The starting design was a nanobody modelled against HisIE, a bifunctional protein of histidine biosynthesis, of which the sequence here may be a single domain.

Target: MVVPVVVQDMHTKEVLIVAYANEEALLETFKRGEAVFYSTSRNELWHKGATSGDILAVIEVRVNCEQNSLLYLVQPQGQGACHTKNSDGSYRSSCYYRSINSAGELRLVQ

Starting nanobody: QVQLVESGGGLVQAGGSLRLSCAASGRTFSILYMGWFRQAPGKERESVAAISVLNGKTHYADSVKGRFTISRDNSKNTVYLQMNSLKPEDTAVYYCAALSIFFSSGSILREYWGQGTQVTVSS

Predicted starting complex, target first:
């Protein structure tokens, strides 16, 4: 059983990514002080940034009122929470970098 | 499931000491915090002390700081509350509690409670 995890930058308050956690992933997150997720596609724990160095230090874990989702308040330790890059080669701070306007167009949020 | 069993309550004179124990059994690997709450007659239950199972960090209510010490024996899954310099206002039923990871429909975290142990401090 997994629950969704919203990841938010502790300082900017920007929502960075959404991922999933099982019990083991949440326990490992508390043990490490770093975000650990559960990959439903790989059926394994995913220690965010363990290879790339883009680790998310977890400052606080919150649970919603229905107890069916988690919020990780994080301080990113690397170049960004998202592995995609802007046109200038900089890493995107968030995977939520596009909006849908009333005309049905995708536009960069910047 | 987690079960909590308290012991060590009783009657003590003001200025005296007591040591409460709380033994956890069952799914103890998922416990994040253990602690003590108390409830005096006619009052709301209040937090007294808590300890993180993972890093040992402690927290105390202002009313007990300097007099009470919470500690944990990791090998026995047991938490202790050393209560020194007891006052009549410390008289209450003391409850052990644990906060555990437990995923089910509508649950991520679950609180477990002991049955309570009476502490009576006479003047």
């Amino acid at each position: 059983m997994v629950v969704p995890v919203v990841v938010q930058d502790m300082h900017t308050k920007e929502v960075l990514i959404v991922a999933y956690a099982n019990e083991e992933a949440l326990l490992e997150t508390f043990k490490r002080g770093e975000a650990v997720f559960y990959s439903t596609s790989r059926n394994e724990l995913w220690h965010k940034g363990a290879t790339s160095g883009d680790i998310l230090a977890v400052i606080e874990v919150r649970v919603n009122c229905e107890q069916n989702s988690l919020l990780y308040l994080v301080q990113p330790q690397g170049q960004g929470a998202c592995h995609t890059k802007n046109s200038d080669g900089s890493y995107r701070s968030s995977c939520y970098y596009r909006s849908i306007n009333s005309a049905g167009e995708l536009r960069l949020v910047q | 499931q987690v079960q909590l069993v308290e012991s060590g309550g009783g009657l003590v004179q003001a200025g005296g000491s007591l040591r409460l124990s709380c033994a956890a059994s069952g799914r103890t690997f998922s416990i994040l915090y253990m602690g003590w709450f108390r409830q005096a007659p006619g009052k709301e239950r209040e937090s007294v002390a808590a300890i993180s199972v993972l890093n040992g960090k402690t927290h105390y209510a202002d009313s007990v700081k300097g007099r009470f010490t919470i500690s944990r024996d990791n090998s026995k899954n047991t938490v202790y509350l050393q209560m020194n310099s007891l006052k009549p206002e410390d008289t209450a039923v003391y409850y052990c509690a644990a906060l555990s990871i437990f995923f089910s429909s509508g649950s991520i975290l679950r609180e477990y409670w002991g049955q309570g142990t009476q502490v009576t401090v006479s003047s």

Residues are numbered sequentially along each chain, without an antibody numbering scheme. Every structure and outcome here was computed, so the effects on binding, however reasonable, remain unmeasured predictions.

The nanobody held on mainly through CDR3. Its I101 lay against E23, L26 and L27 of a target helix, while F103 covered the target's M1, V3, N22, E23 and L26 and hydrogen-bonded to E23 through its backbone. I108 nestled among the target's V3, V63 and Q67 to L70, and the backbones of binder residues 107 to 109 bonded to Q67. From CDR1, R27 formed a salt bridge with the target's E23, and L32 joined L54 of CDR2 against the target's F30. Each candidate was compared with its parent, the best design up to that point.

The first candidate combined F103A and I108H in CDR3 and was far less likely to bind, by the model. No reliable placement on the target emerged. Alanine removed the ring that had covered the target's V3 and L26, while histidine brought a polar ring to the mostly greasy site by V63 and L70. Either loss could have been responsible.

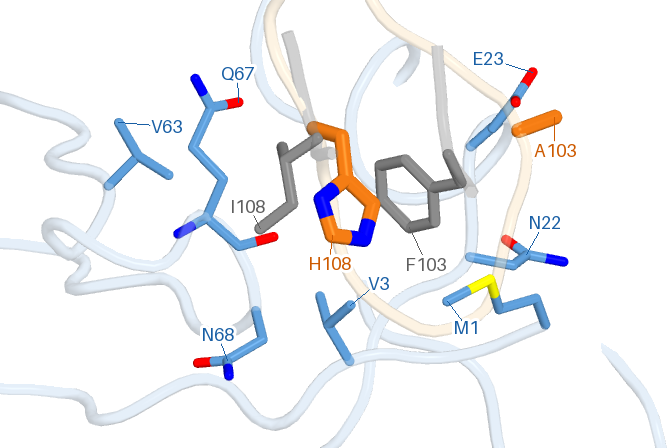
I108H and F103A are laid onto the parent's pose near M1, V3, E23, V63 and Q67, with old side chains gray, new ones orange and target residues blue. These views use one predicted model apiece and draw its polar contacts as dashes; the discussion ignores those that don't recur across predictions.

G106T with L109Q, also in CDR3, was predicted to be harmful. Threonine only grazed the target's E66 and Q67, as glycine had, but Q109 lacked leucine's backbone bond to Q67. The binder's I108 also drew away from V3, N68 and S69, suggesting that this stretch of the loop had been unseated.

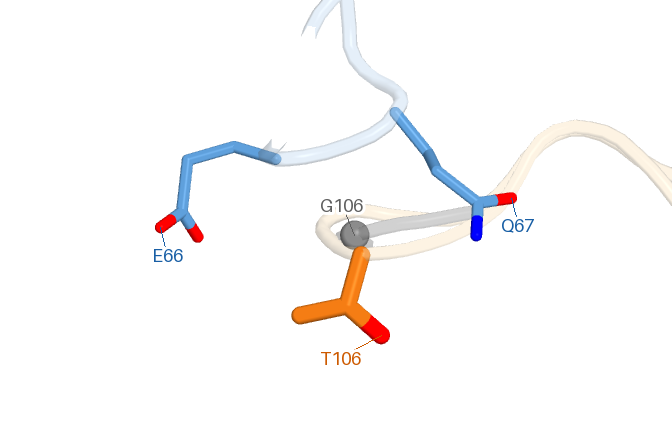
G106T is shown beside the target's E66 and Q67.

The CDR1 change R27Y was predicted to be harmless, though no improvement. Uncharged tyrosine gave up the salt bridge to the target's E23 and found no lasting partner. The bridge therefore seemed to contribute little, as is common for ion pairs exposed to water. The parent was retained.

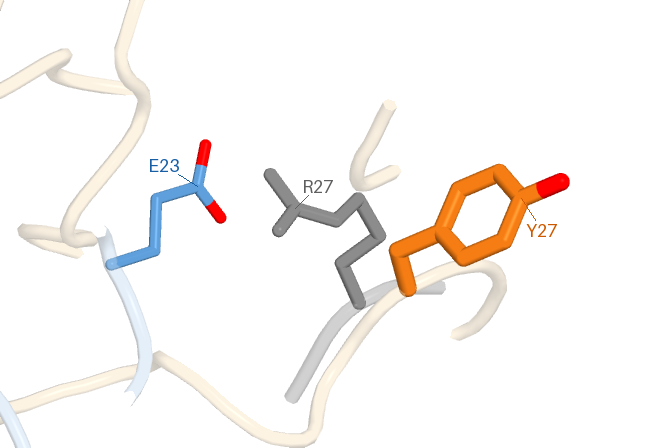
R27Y is shown with the target's E23.

Pairing L32F in CDR1 with F102M in CDR3 made binding much less likely, by the model, which could not place the candidate with any certainty. L32 had rested on the target's F30, whereas F102 had only brushed E23. A larger ring at 32 may have crowded F30, or F102 may have helped shape its own loop.

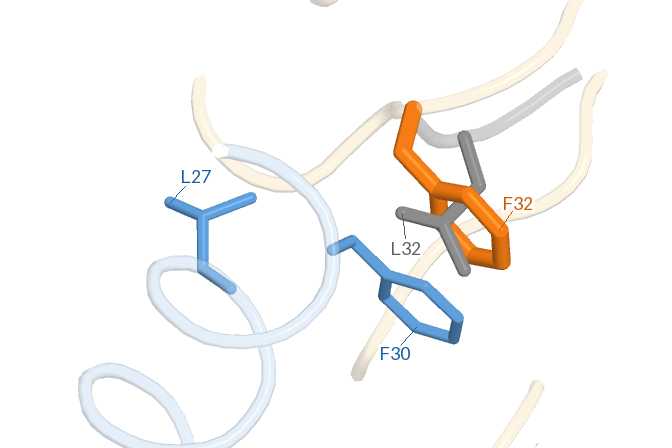
L32F is shown near the target's L27 and F30.

The next candidate carried I101V and F102G, a pair predicted to be harmful. Valine kept the target's L26 and L27 but exchanged E23 for F30, and glycine remained marginal to E23. The binder's F29 reached L27, and the bonds to Q67 were rearranged. Glycine may have loosened CDR3, although the contacts gave no clear cause.

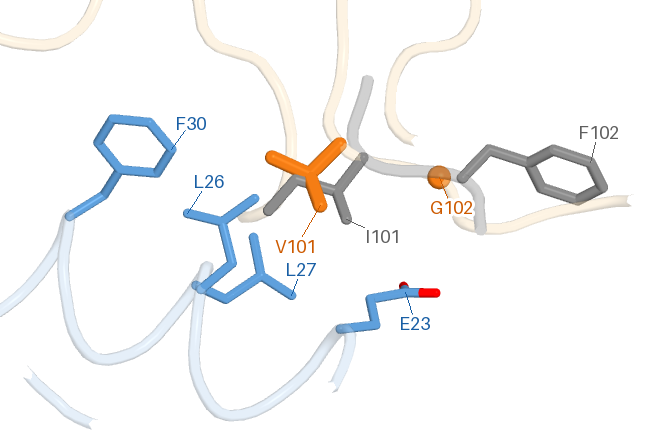
I101V and F102G are shown by the target's E23, L26, L27 and F30.

With I101V and S107H together, the nanobody was less likely to bind, by the model. Valine preserved isoleucine's contacts with the target helix. Histidine lost the backbone-to-backbone bond that serine had made with the target's Q67, and I108 took up such a bond instead. This shift hinted that the loop accommodated histidine poorly.

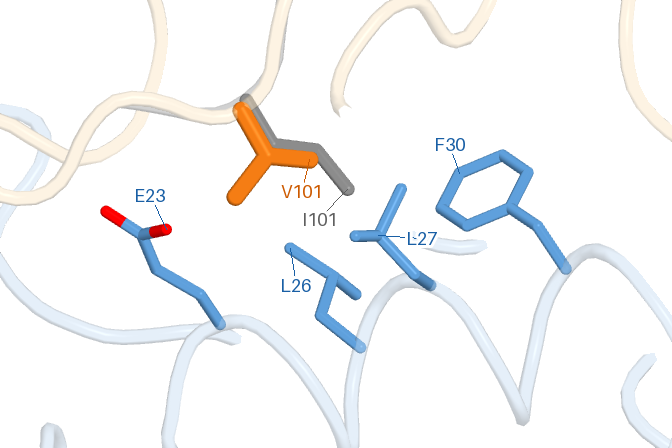
I101V is shown against the target's E23, L26, L27 and F30.

I101V combined with L109F was predicted to be helpful. Valine again met the target's E23, L26 and L27. L109 had offered only a backbone bond to Q67; phenylalanine kept it and added contact with L26, F30, V63 and L70. Burying a ring in this hydrophobic patch between helix and strands was the likeliest source of the gain, although neither change was tried alone. Both were carried into the new parent.

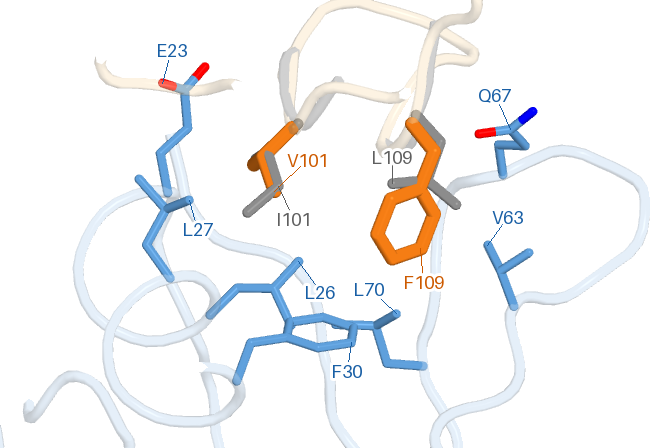
L109F and I101V are shown among the target's L26, L27, F30, V63, Q67 and L70.

S30V in CDR1 and F103L in CDR3 together left the predicted likelihood of binding about the same. Valine settled against the target's L27, which serine had hardly reached. Leucine held M1, N22 and E23 but lost V3, L26 and the backbone bond, and the R27 salt bridge disappeared. Meanwhile the binder's Y33 and N55 engaged F30, and L54 met L27. Gains and losses may have cancelled, and neither change was kept.

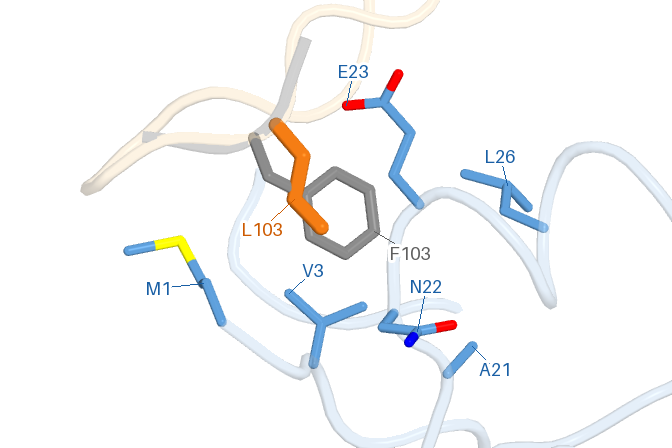
F103L is shown by the target's M1, V3, N22, E23 and L26.

The CDR3 changes V101Q and S105T were predicted to be very harmful. Glutamine retained valine's neighbors and even added hydrogen bonds to the target backbone at E23 and L27, while residue 105 stayed at the fringe of M1. However, the binder's F103 lost its bond to E23, and I108 lost V63. The new bonds probably could not repay the cost of burying an amide beside leucines and disturbing the loop.

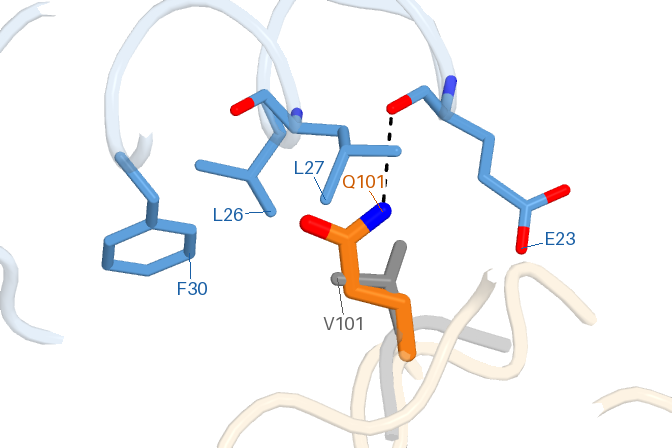
V101Q is shown against the target's E23, L26, L27 and F30.

A candidate bearing I108V and F109N was far less likely to bind, by the model, and had no dependable docked arrangement. In the parent, these adjacent residues had together covered the target's V3, L26, F30, V63 and L70. Shortening one and making the other small and polar presumably left too little to fill that surface.

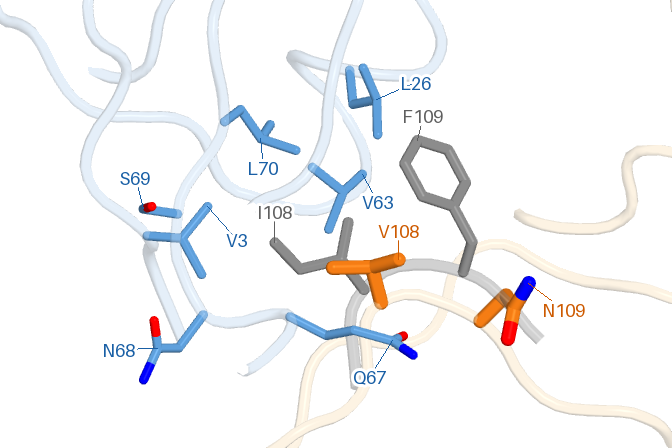
I108V and F109N are shown near the target's V3, L26, V63, Q67 and L70.

N55R, a single change in CDR2, was predicted to be helpful. Asparagine had made no persistent contact. Arginine reached the target's G33 and I59 and hydrogen-bonded to the backbone of G33 and V58. Its length and its hydrogen-bond donors appeared well suited to backbone carbonyls beyond the end of the helix. This candidate became the parent.

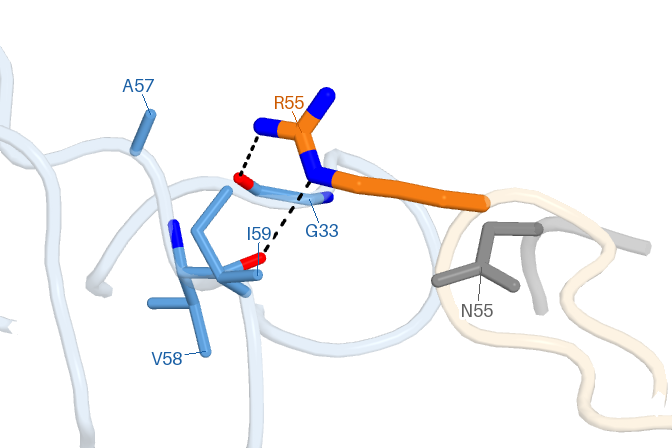
N55R is shown by the target's G33, A57, V58 and I59, with the parent laid onto the new pose.

Introducing F103I and S107P into CDR3 lowered the chance of binding, by the model. Isoleucine kept most of phenylalanine's contacts but fell short of the target's L26, and the binder's V101 lost E23. Proline pressed against Q67, which serine by now only skimmed, and I108 altered its bonding there. Reduced coverage or a stiffened backbone could each have explained the decline.

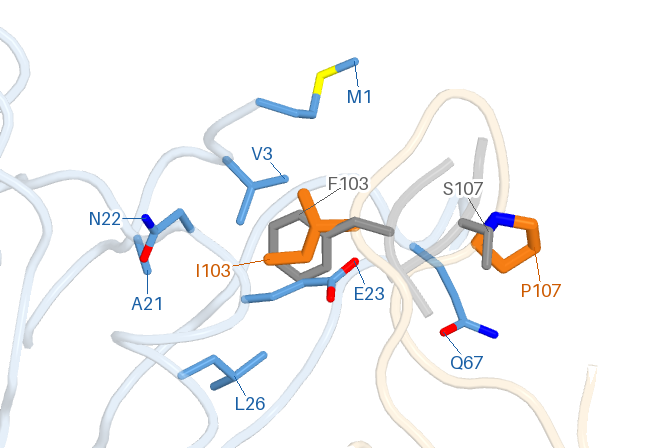
F103I and S107P are shown with the target's M1, V3, E23, L26 and Q67.

For F103P with S104D, the predicted harm was large. Neither new residue stayed in touch with the target. Proline lacks both phenylalanine's reach and a backbone NH, and the contacts from M1 to L26 vanished along with the bond to E23. Aspartate, replacing a serine at the edge of M1, may also have been repelled by the target's acidic E23.

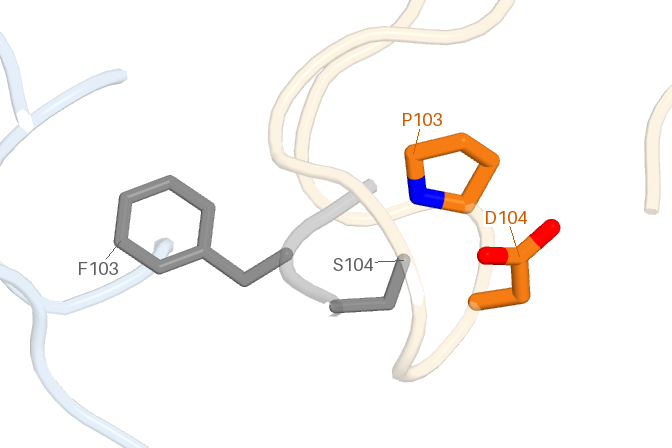
F103P and S104D are shown with the parent laid onto the new pose and no target residue near enough to draw.

L32V in CDR1 with S52Q in CDR2 yielded a candidate more likely to bind, by the model. Valine still lay against the target's F30, while glutamine gave up serine's faint contact with it. The binder's R55 gained a bond to the backbone of the target's R32. A smaller residue at 32 may have let the loops settle differently, but the contacts did not show which change mattered. Both passed into the parent.

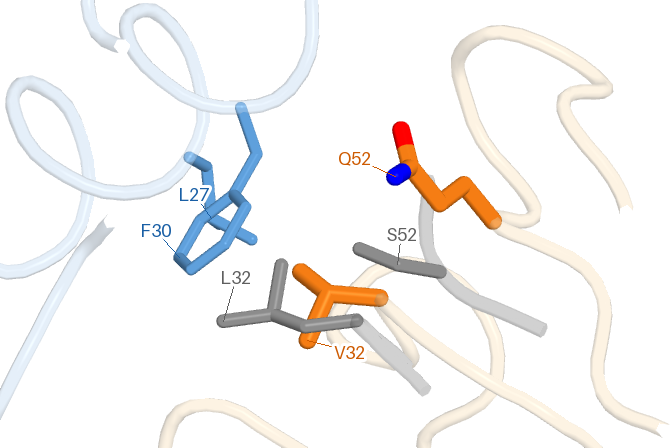
L32V and S52Q are shown near the target's L27 and F30.

On its own, S107K in CDR3 was predicted to be harmful. Lysine made fuller contact with the target's Q67 than serine had, and the binder's V101 additionally touched F30, so lost contacts did not explain the result. Since candidates with histidine and proline here had also fared worse, the loop may simply have suited a small serine.

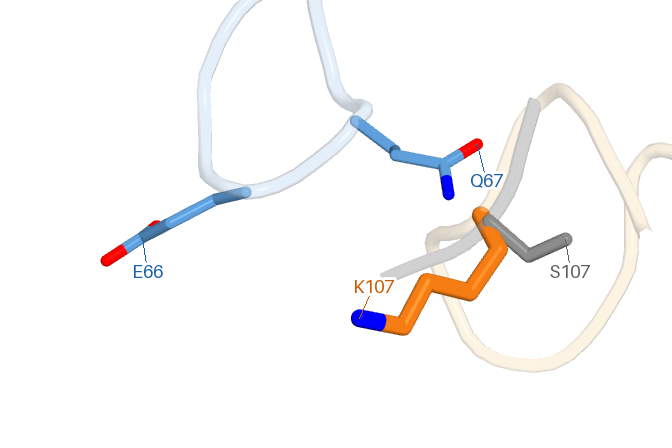
S107K is shown beside the target's E66 and Q67.

The CDR1 change F29V made no appreciable predicted difference. Both side chains only grazed the target's L27, so the ring apparently added little to the interface, and the parent stood.

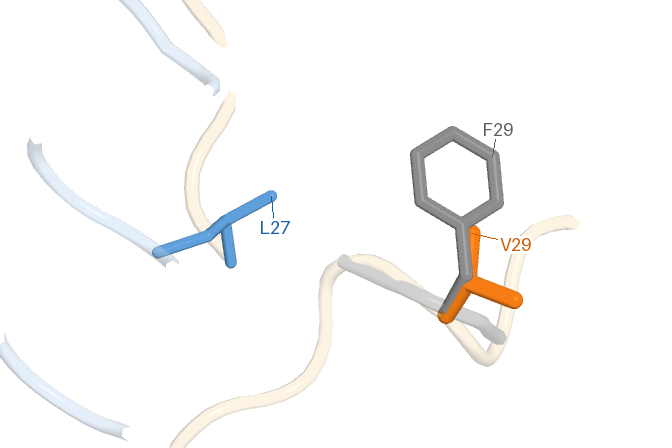
F29V is shown near the target's L27.

The best design overall carried L32V, S52Q, N55R, I101V and L109F. By the model, it was far more likely to bind than the starting nanobody, and its interface was predicted with confidence.

Final nanobody: QVQLVESGGGLVQAGGSLRLSCAASGRTFSIVYMGWFRQAPGKERESVAAIQVLRGKTHYADSVKGRFTISRDNSKNTVYLQMNSLKPEDTAVYYCAALSVFFSSGSIFREYWGQGTQVTVSS

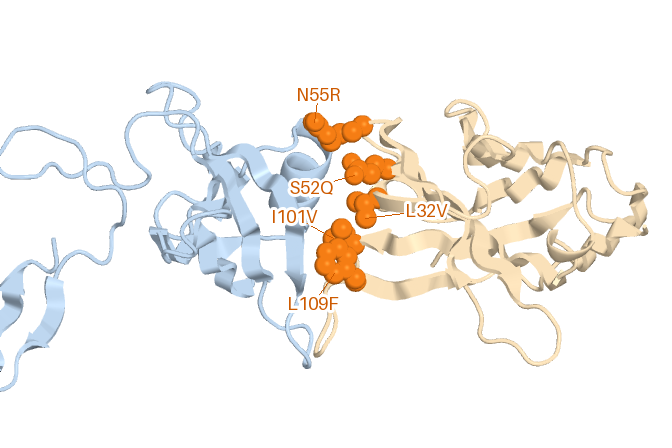
The whole final complex is shown with the target pale blue, the binder pale orange and the changed side chains as orange spheres.

On this target, the predictions favored a hydrophobic CDR3 spread over the helix and neighboring strands. That meant a compact aliphatic residue at binder position 101 against L26 and L27, phenylalanine at 103 toward M1 and V3, isoleucine at 108 by V3, V63 and L70, and an aromatic ring at 109 among L26, F30, V63 and L70. Backbone bonds to the target's E23 and Q67 accompanied this core. Around it, the binder's V32, Y33 and L54 enclosed F30, and a long hydrogen-bond donor, R55, lay along K31 to G33 and bonded to the backbone of R32. The binder's R27 salt bridge and F29 ring appeared dispensable.

The predictions disfavored replacing the binder's S107 and, with the caution that these changes came in pairs, polar residues at 101, 108 or 109, alanine or proline at 103, and added bulk at 32. Extra contacts or hydrogen bonds were not enough in themselves: the favored designs extended their reach while keeping the hydrophobic core in place.